# Side-chain replacements in a minibinder against riboflavin kinase

The target was riboflavin kinase from Nitrososphaerota.

Target sequence: MNLLNLKERLLIFLAQSGAYTKSLNMSTSTIAQHLGTSQQSASRILIQLEQNGYIEKIIVGKTTLIRLTNKGLEELRSLYVILKSIFEKPMEIVLEGRVFSGLGEGFYYISLPQYFEQIRERVGFTPYPGTLNIQLLSKDSIENRMLLERIADIPIDGFTNGQRTYGGAKCIKALFNGEQEAALIFVERTHYGKDVVEVIAPVYLRGKYNLRDGDKVFLKITLKTSTQNNNVLNAEAK

Starting binder sequence: MKFDADDFDSPKLRELIRYAIEHLDELSEDEFLAYAFQMVYEALDLEGEEEKRFARQMGELNEEFLRRHQ

Computed backbone of the complex, before any changes:
Amino acid sequence: MNLLNLKERLLIFLAQSGAYTKSLNMSTSTIAQHLGTSQQSASRILIQLEQNGYIEKIIVGKTTLIRLTNKGLEELRSLYVILKSIFEKPMEIVLEGRVFSGLGEGFYYISLPQYFEQIRERVGFTPYPGTLNIQLLSKDSIENRMLLERIADIPIDGFTNGQRTYGGAKCIKALFNGEQEAALIFVERTHYGKDVVEVIAPVYLRGKYNLRDGDKVFLKITLKTSTQNNNVLNAEAK
Amino acid sequence: MKFDADDFDSPKLRELIRYAIEHLDELSEDEFLAYAFQMVYEALDLEGEEEKRFARQMGELNEEFLRRHQ
């Protein structure tokens, strides 16, 4: 409350009172009392909000009705989105893209015993050896992919076979086209950019979905939020 | 077919590759994958461009197998 000016506090109060779906019978004296200000200041703030298009006033006889406009509501929604992005992560993340053929190396790498066994044990399914490559379509999907790479929680350790060192990777579980068990694999030494994801699954995805290069697909990733850890401070703050 | 066993120096790897190519139509999926895993195991000594070439050729072999059995 101390961080918000009276204009913002009035918009919030009107919304809390239901002014976003209907017009309210609300006096300047009621507004002044809520804001802890003079009736003259409340009247000035209402004039400013109306002049800037955040509210509408309708006078019916001696009664003034007040309603939030779409602009007023969108101002509050913008604040909500900003605050939500600071304190909450999305429950579900979606990536949208088109299938493409890479160099074919995924069959070899997923077949390496040290990767294959770790995927089976740690991701929880026996992978079909190979990856499905997906070119992401939008800025939102690319940003989501970058986030997913940072938070991916299933490590696949690198190894050496005496002659060379193989890099590690990270996996995160996903649903291919919203239904098929799969995982994203973020390979440490990938030659692809941030606009590509590689998908592993216990089935041959191209065959199951009759996919061809250019076909649109999506991936759904469910995230555990910090609210799932149940926090006494969160309960007390409500 | 682009996958050529003679591209590799290992006698065991060449033998596995030749067998898989010659019997590609006859192998079941399980049998093909078993040979593929053995080829990858025998190729662990490959490095640099030779390893990358092998990895791509393995992908081509798998695509051909799937095409013939779909």
């Amino acid at each position: 409350m101390n961080l918000l000016n009276l204009k913002e506090r009035l918009l919030i109060f009107l919304a809390q009172s239901g002014a976003y779906t209907k017009s309210l019978n609300m006096s300047t004296s009621t507004i002044a009392q809520h804001l802890g200000t003079s009736q003259q200041s409340a009247s000035r703030i209402l004039i400013q909000l109306e002049q800037n298009g955040y509210i509408e006033k309708i006078i019916v006889g001696k009664t003034t009705l007040i309603r939030l406009t779409n602009k007023g509501l969108e101002e509050l929604r913008s604040l909500y989105v900003i605050l939500k992005s600071i304190f909450e992560k999305p429950m579900e993340i979606v990536l949208e893209g088109r299938v493409f053929s890479g160099l074919g190396e995924g069959f070899y790498y997923i077949s390496l015993p040290q990767y294959f066994e770790q995927i089976r044990e740690r991701v929880g399914f026996t992978p079909y050896p190979g990856t499905l490559n997906i070119q992401l379509l939008s800025k939102d999907s690319i940003e989501n992919r970058m986030l997913l790479e940072r938070i991916a929680d299933i490590p696949i350790d690198g190894f050496t076979n005496g002659q060379r060192t193989y890099g590690g990777a990270k996996c995160i579980k996903a649903l291919f086209n919203g239904e098929q068990e799969a995982a994203l694999i973020f390979v440490e030494r990938t030659h692809y950019g941030k606009d590509v994801v590689e998908v592993i699954a216990p089935v041959y995805l191209r065959g199951k979905y009759n996919l061809r290069d250019g076909d649109k697909v999506f991936l759904k990733i469910t995230l555990k939020t910090s609210t799932q850890n149940n926090n006494v401070l969160n309960a007390e703050a409500k | 077919m682009k996958f050529d066993a003679d591209d590799f120096d290992s006698p065991k790897l060449r033998e596995l590759i030749r067998y898989a190519i010659e019997h590609l139509d006859e192998l079941s999926e399980d049998e093909f994958l078993a040979y593929a895993f053995q080829m990858v195991y025998e190729a662990l000594d490959l490095e640099g461009e030779e390893e990358k070439r092998f990895a791509r050729q393995m992908g081509e072999l798998n695509e051909e197998f799937l095409r013939r059995h779909q």

All structures and changes in binding described here were predicted by computation, and none was measured in the laboratory.

## 1. Valine 40 to glycine

The first candidate changed valine 40 to glycine in the binder's second helix, where the valine rested against the target's Tyr108, Ser111 and Leu112. Grafting this replacement onto the starting design greatly loosened its predicted grip, and no reliable bound arrangement emerged. Glycine probably left a gap at the interface while making the helix more flexible.

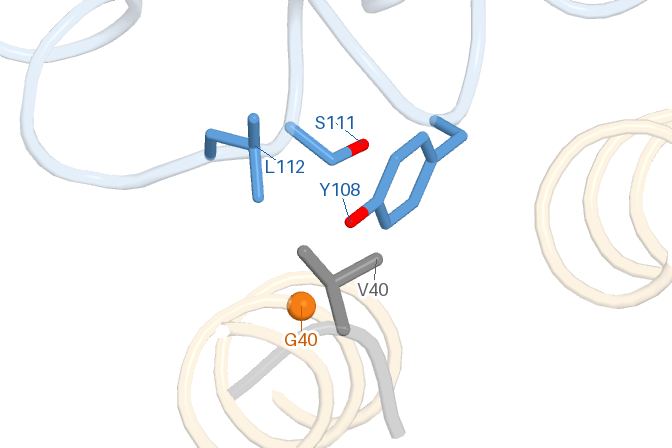
Valine 40 to glycine beside target Tyr108, Ser111 and Leu112, with the old side chain in gray, the replacement in orange and target residues in blue. Dashes in these pictures mark polar contacts in a single prediction; the description keeps to bonds found in a majority of the models.

## 2. Phenylalanine 37 to arginine and valine 40 to methionine

This candidate changed phenylalanine 37 to arginine and valine 40 to methionine. Phe37, one helical turn from Val40, lay against the target's Ser111 and Phe116. Modeling suggested that the binder lost much of its affinity, and its position on the target became uncertain. A charge in a largely nonpolar patch or crowding by the longer methionine could have been responsible.

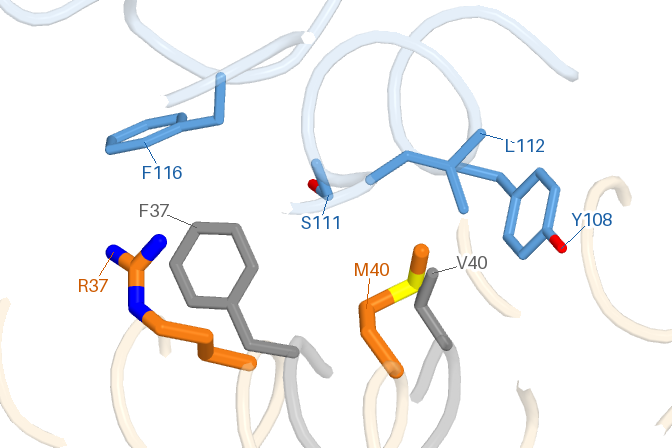
Phenylalanine 37 to arginine and valine 40 to methionine, with target Tyr108, Ser111, Leu112 and Phe116.

## 3. Glutamate 47 to tyrosine

Changing glutamate 47 to tyrosine altered a binder loop residue that only grazed the target's Gln163. After the replacement, the binder was predicted to hold the target more tightly than the starting design did, and it became the best design so far. Tyr47 merely brushed the target's Arg164, so its contacts did not explain the gain.

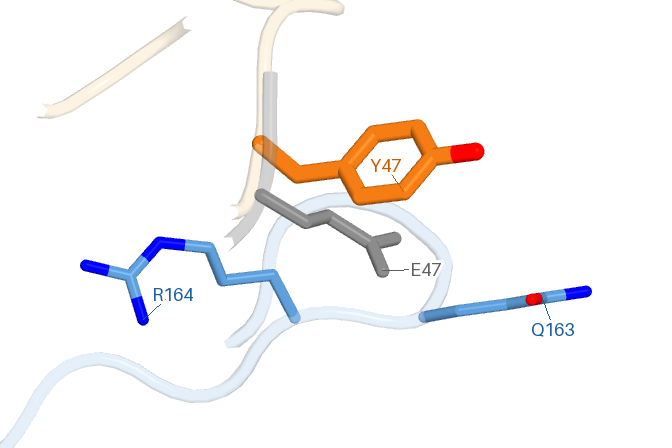
Glutamate 47 to tyrosine, with target Gln163 and Arg164.

## 4. Alanine 55 to proline and arginine 56 to threonine

In the binder's third helix, this candidate changed alanine 55 to proline and arginine 56 to threonine. Ala55 sat against the target's Glu105 and Tyr108, and Arg56 formed a salt bridge with that glutamate. Adding the pair to the best design so far sharply weakened its predicted grip, leaving no dependable model of the complex. Proline may have distorted the helix, and threonine could not supply the positive charge, but these effects were not separated.

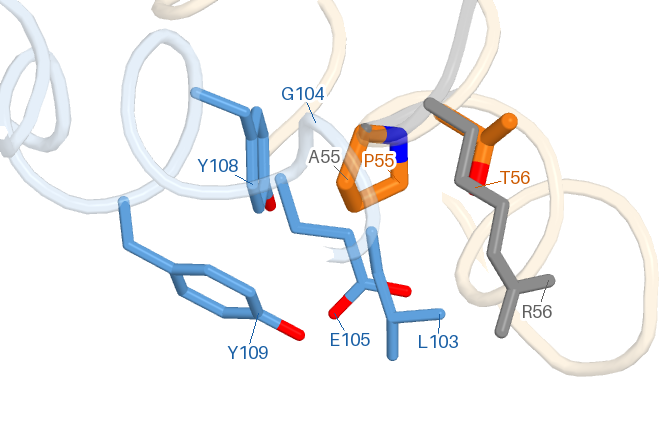
Alanine 55 to proline and arginine 56 to threonine, overlaid on the earlier pose near target Glu105 and Tyr108.

## 5. Phenylalanine 32 to isoleucine and methionine 58 to phenylalanine

This candidate combined phenylalanine 32 to isoleucine in the second helix with methionine 58 to phenylalanine in the third. Met58 pressed against the target's Phe107, which Phe32 scarcely reached. Modeling indicated a large loss of affinity, with no well-defined complex. A rigid ring may have fitted poorly where flexible methionine had lain, although the loss of Phe32 could also have disturbed the binder.

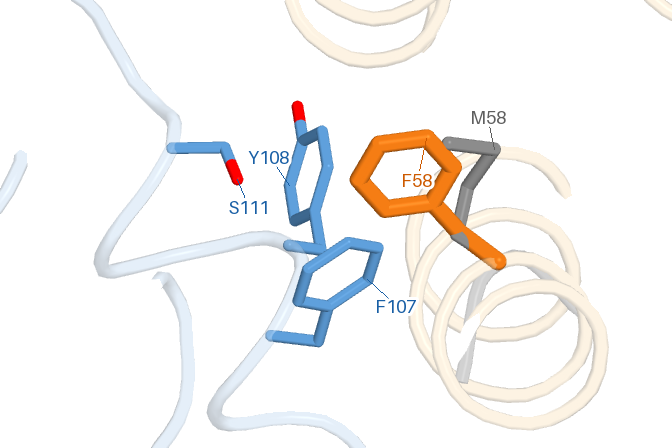
Methionine 58 to phenylalanine, with target Phe107, Tyr108 and Ser111.

## 6. Methionine 58 to arginine

The binder's contact with target Phe107 was next altered by a single replacement, methionine 58 to arginine. Afterward, the binder was expected to hold on far more loosely than the best design so far, and it could not be placed with confidence. Arginine is also long and flexible, so the result suggested that methionine's nonpolar character mattered here.

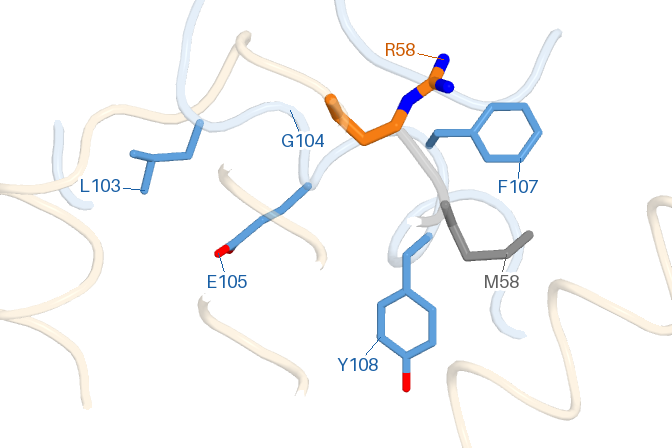
Methionine 58 to arginine, overlaid on the earlier pose near target Gly104, Phe107 and Tyr108.

## 7. Leucine 44 to alanine and alanine 55 to glycine

Two binder side chains were shortened, leucine 44 to alanine and alanine 55 to glycine. Leu44, in the second helix, made a backbone hydrogen bond to target Asn161, while Ala55 touched target Glu105 and Tyr108. Together the replacements greatly loosened the computed grip, and no clear binding mode remained. Alanine can make the same backbone bond, so lost side-chain packing at either site or a less stable third helix seemed likelier causes.

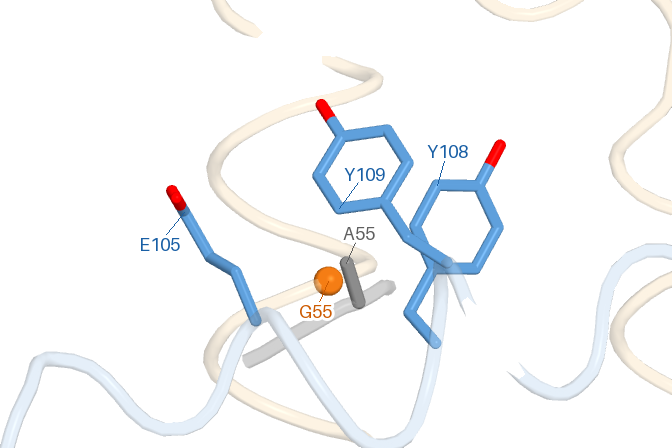
Alanine 55 to glycine, with target Glu105, Tyr108 and Tyr109.

## 8. Valine 40 to alanine

Changing valine 40 to alanine trimmed the side chain facing the target's Tyr108, Ser111 and Leu112. Modeling suggested that the binder lost affinity, though the drop was less severe than with glycine. Ala40 kept the same partners. Binder Phe32, Tyr41 and Leu44 gained contact with target Phe107, Pro113 and Leu112, respectively, while binder Glu51 lost its packing against target Arg164. A methyl group probably filled the site less completely than branched valine.

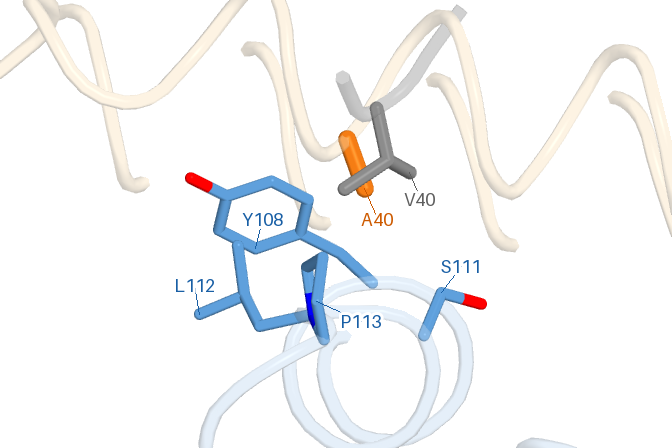
Valine 40 to alanine, with target Tyr108, Ser111, Leu112 and Pro113.

## 9. Valine 40 to serine and glycine 59 to tryptophan

This candidate changed valine 40 to serine at the same site, and glycine 59 to tryptophan where the third helix skimmed the target's Gly104 and Phe107. With both replacements, the modeled hold was much looser than that of the best design so far, and the bound geometry was unresolved. Serine may have been too small and polar, and tryptophan may have lacked room.

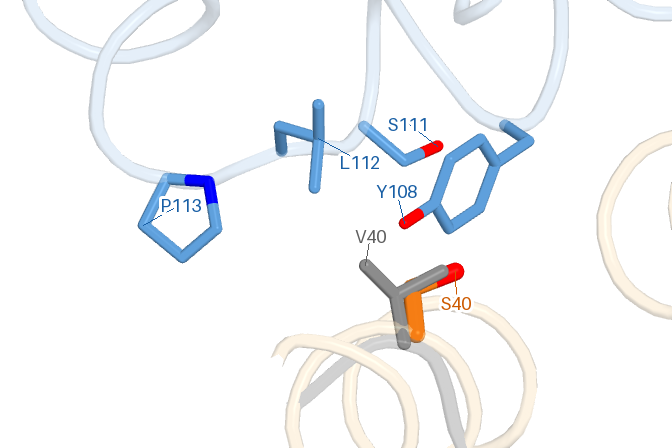
Valine 40 to serine, overlaid on the earlier pose near target Tyr108, Ser111 and Leu112.

## 10. Lysine 52 to arginine and phenylalanine 54 to glutamate

The third helix received two replacements, lysine 52 to arginine and phenylalanine 54 to glutamate. Lys52 had only glancing contact with target Glu105, whereas Phe54 leaned on target Tyr108. Grafting both onto the best design so far severely weakened its predicted grip and gave no trustworthy complex. Trading an aromatic ring for a negative charge was the more drastic chemical change, but neither replacement was tested alone.

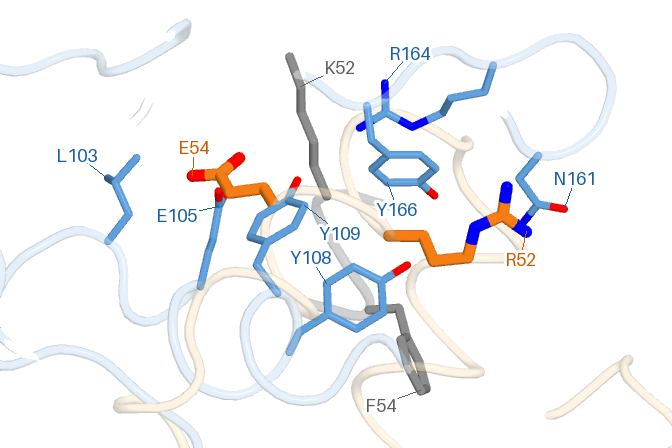
Lysine 52 to arginine and phenylalanine 54 to glutamate, overlaid on the earlier pose near target Glu105 and Tyr108.

## 11. Glutamate 51 to leucine

This candidate changed glutamate 51 to leucine in the third helix. Glu51 hydrogen-bonded to the target's Tyr108 and Tyr166 and formed a salt bridge with its Arg164, lying close against each. Modeling pointed to a steep fall in affinity, without a credible bound structure. Leucine has similar bulk but no carboxylate, which suggested that the polar bonds were important.

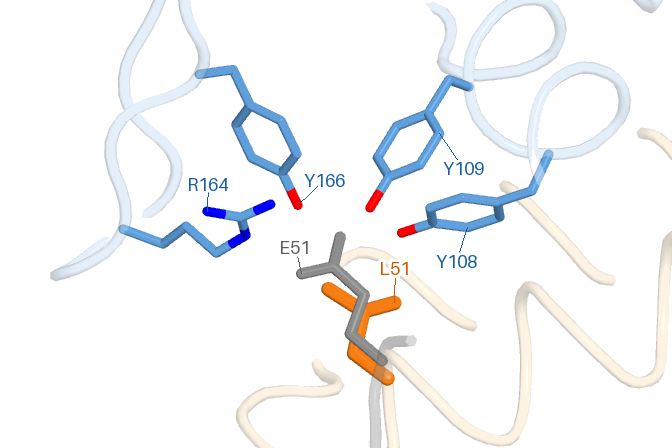
Glutamate 51 to leucine, overlaid on the earlier pose near target Tyr108, Arg164 and Tyr166.

## 12. Alanine 36 to valine and leucine 66 to histidine

This candidate paired alanine 36 to valine in the second helix with leucine 66 to histidine in the third. Ala36 touched target Phe107, and Leu66 touched target Tyr204. After these replacements, the binder was predicted to hold on far more tightly, and both were carried forward with Tyr47.

Val36 stayed against target Phe107, while His66 kept the Tyr204 contact and added packing and a hydrogen bond with target Tyr128. The binder's Glu29 and Leu33 also settled against Tyr128, and its Phe32 against Phe107. The new bond, fuller nonpolar packing or both could have produced the gain.

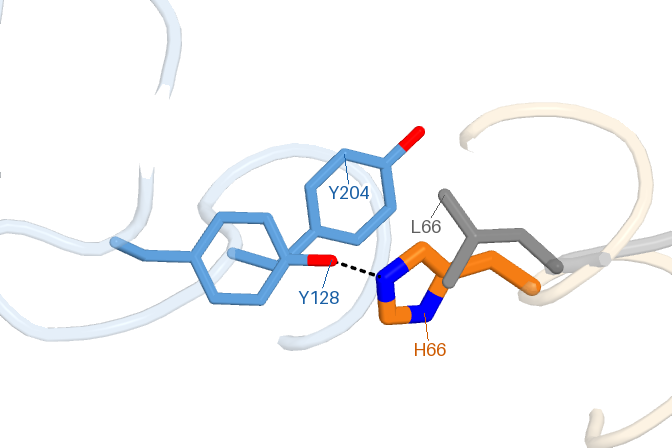
Leucine 66 to histidine, with target Tyr128 and Tyr204.

## 13. Histidine 66 to phenylalanine

Changing histidine 66 to phenylalanine exchanged the ring that touched target Tyr204 and hydrogen-bonded to target Tyr128. This greatly loosened the predicted grip of the best design so far. Phe66 still lay against both tyrosines but made no hydrogen bond. Since leucine had also lacked that bond, histidine's polar ring nitrogen probably provided something that packing alone could not.

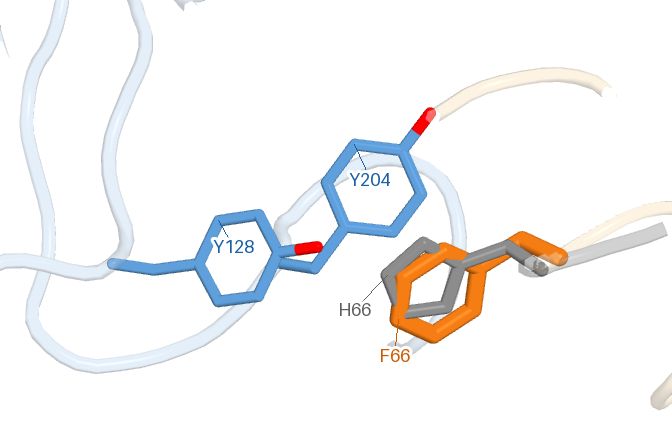
Histidine 66 to phenylalanine, with target Tyr128 and Tyr204.

## 14. Glutamate 29 to leucine

This candidate changed glutamate 29 to leucine, where the second helix met the target's Tyr128. Modeling suggested that the binder retained about the same affinity, and the replacement was not kept. Leu29 hardly reached the tyrosine, and binder Leu33 lost its contact with target Phe107. Those contacts apparently contributed little, or their loss was offset elsewhere.

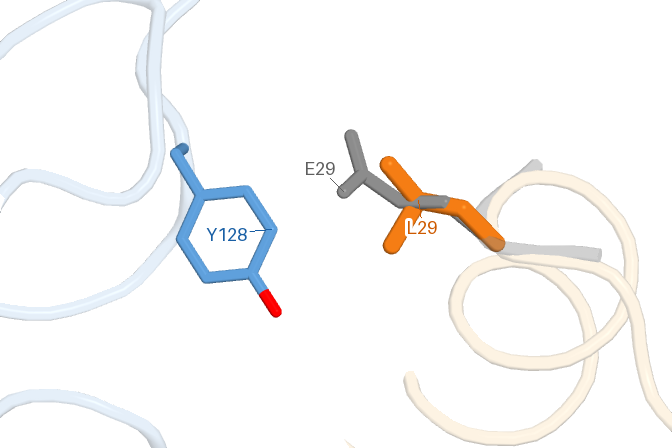
Glutamate 29 to leucine, with target Tyr128.

## 15. Lysine 52 to glutamate

Changing lysine 52 to glutamate reversed the charge of a binder residue in slight contact with target Glu105. Afterward, the binder was predicted to hold on about as tightly as the best design so far, which kept its lysine. Glu52 also only grazed Glu105, probably too lightly for its charge to matter.

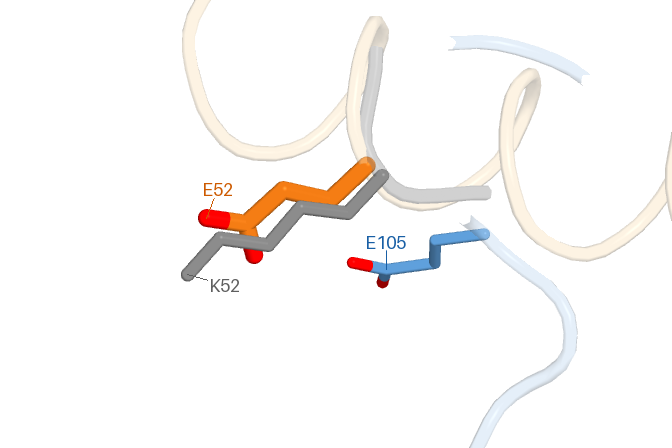
Lysine 52 to glutamate, with target Glu105.

## 16. Glutamate 51 to lysine and phenylalanine 54 to arginine

This candidate changed glutamate 51 to lysine and phenylalanine 54 to arginine. Both original residues contacted target Tyr108, and Glu51 also bonded to target Arg164 and Tyr166. Introducing the pair loosened the computed grip substantially and left the binder without a settled position. The new positive charges may have repelled Arg164, although earlier losses with other residues at these positions suggested that removing the original contacts could have sufficed.

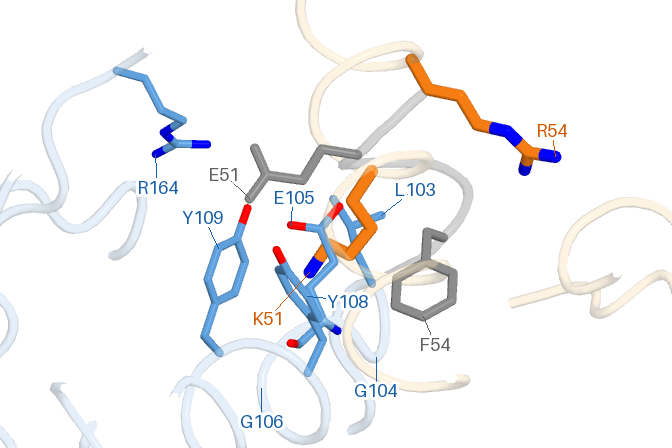
Glutamate 51 to lysine and phenylalanine 54 to arginine, overlaid on the earlier pose near target Tyr108 and Arg164.

## 17. Alanine 55 to lysine

Changing alanine 55 to lysine lengthened the side chain lying against the target's Glu105 and Tyr108. Modeling suggested a large loss of affinity and yielded no reliable complex. Lysine might have paired with the glutamate, but probably lacked the space. A need for a small, helix-favoring residue would also fit the candidates that carried proline or glycine here.

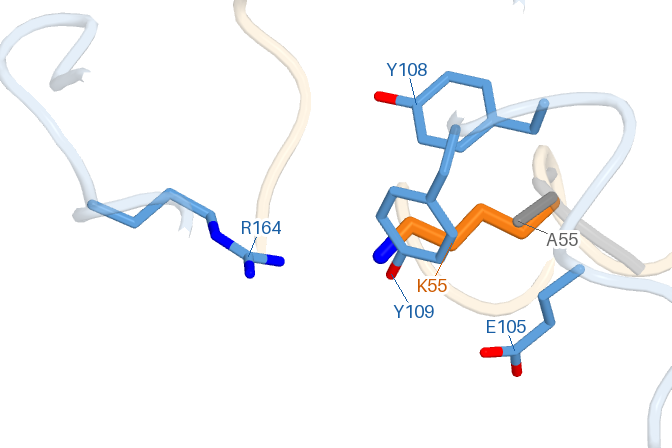
Alanine 55 to lysine, overlaid on the earlier pose near target Glu105 and Tyr108.

## The best design and what the predictions favored

Candidate 12 was the best overall, with far stronger predicted binding than the starting design and a confidently modeled interface. It carried alanine 36 to valine, glutamate 47 to tyrosine and leucine 66 to histidine.

Final binder sequence: MKFDADDFDSPKLRELIRYAIEHLDELSEDEFLAYVFQMVYEALDLYGEEEKRFARQMGELNEEFHRRHQ

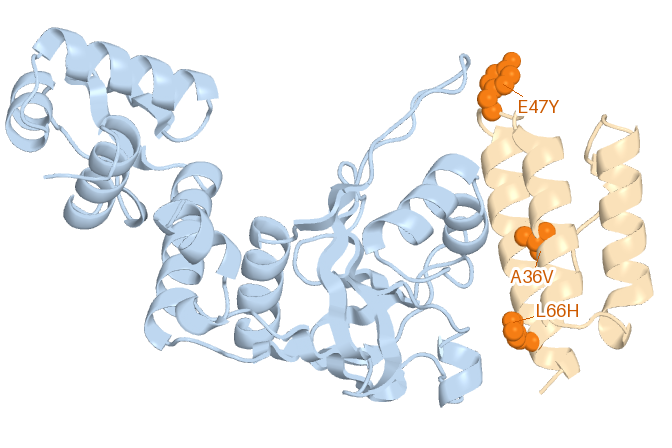
The final complex, with the target in pale blue, the binder in pale orange and side chains that differ from the start as orange spheres.

The predictions favored a nonpolar binder face over the target's Phe107, Tyr108, Ser111, Leu112 and Phe116. Valine suited binder position 40 better than smaller residues, methionine suited 58, and compact alanine suited 55. Val36 and the aromatic Phe37 and Phe54 also lined this face, though they were varied only in paired replacements.

Around that face, the predictions favored matched polar groups: a carboxylate at binder position 51 for target Tyr108, Arg164 and Tyr166, and a hydrogen-bonding histidine at 66 for target Tyr128. Binder Arg56 paired with target Glu105 but was never varied alone. Tyrosine was preferred at 47, where it finally rested against target Gln163, while positions 29 and 52 each tolerated a replacement. The changes to avoid were shrinking Val40, placing long charged side chains at 55 or 58, and exchanging Glu51 or His66 for nonpolar residues.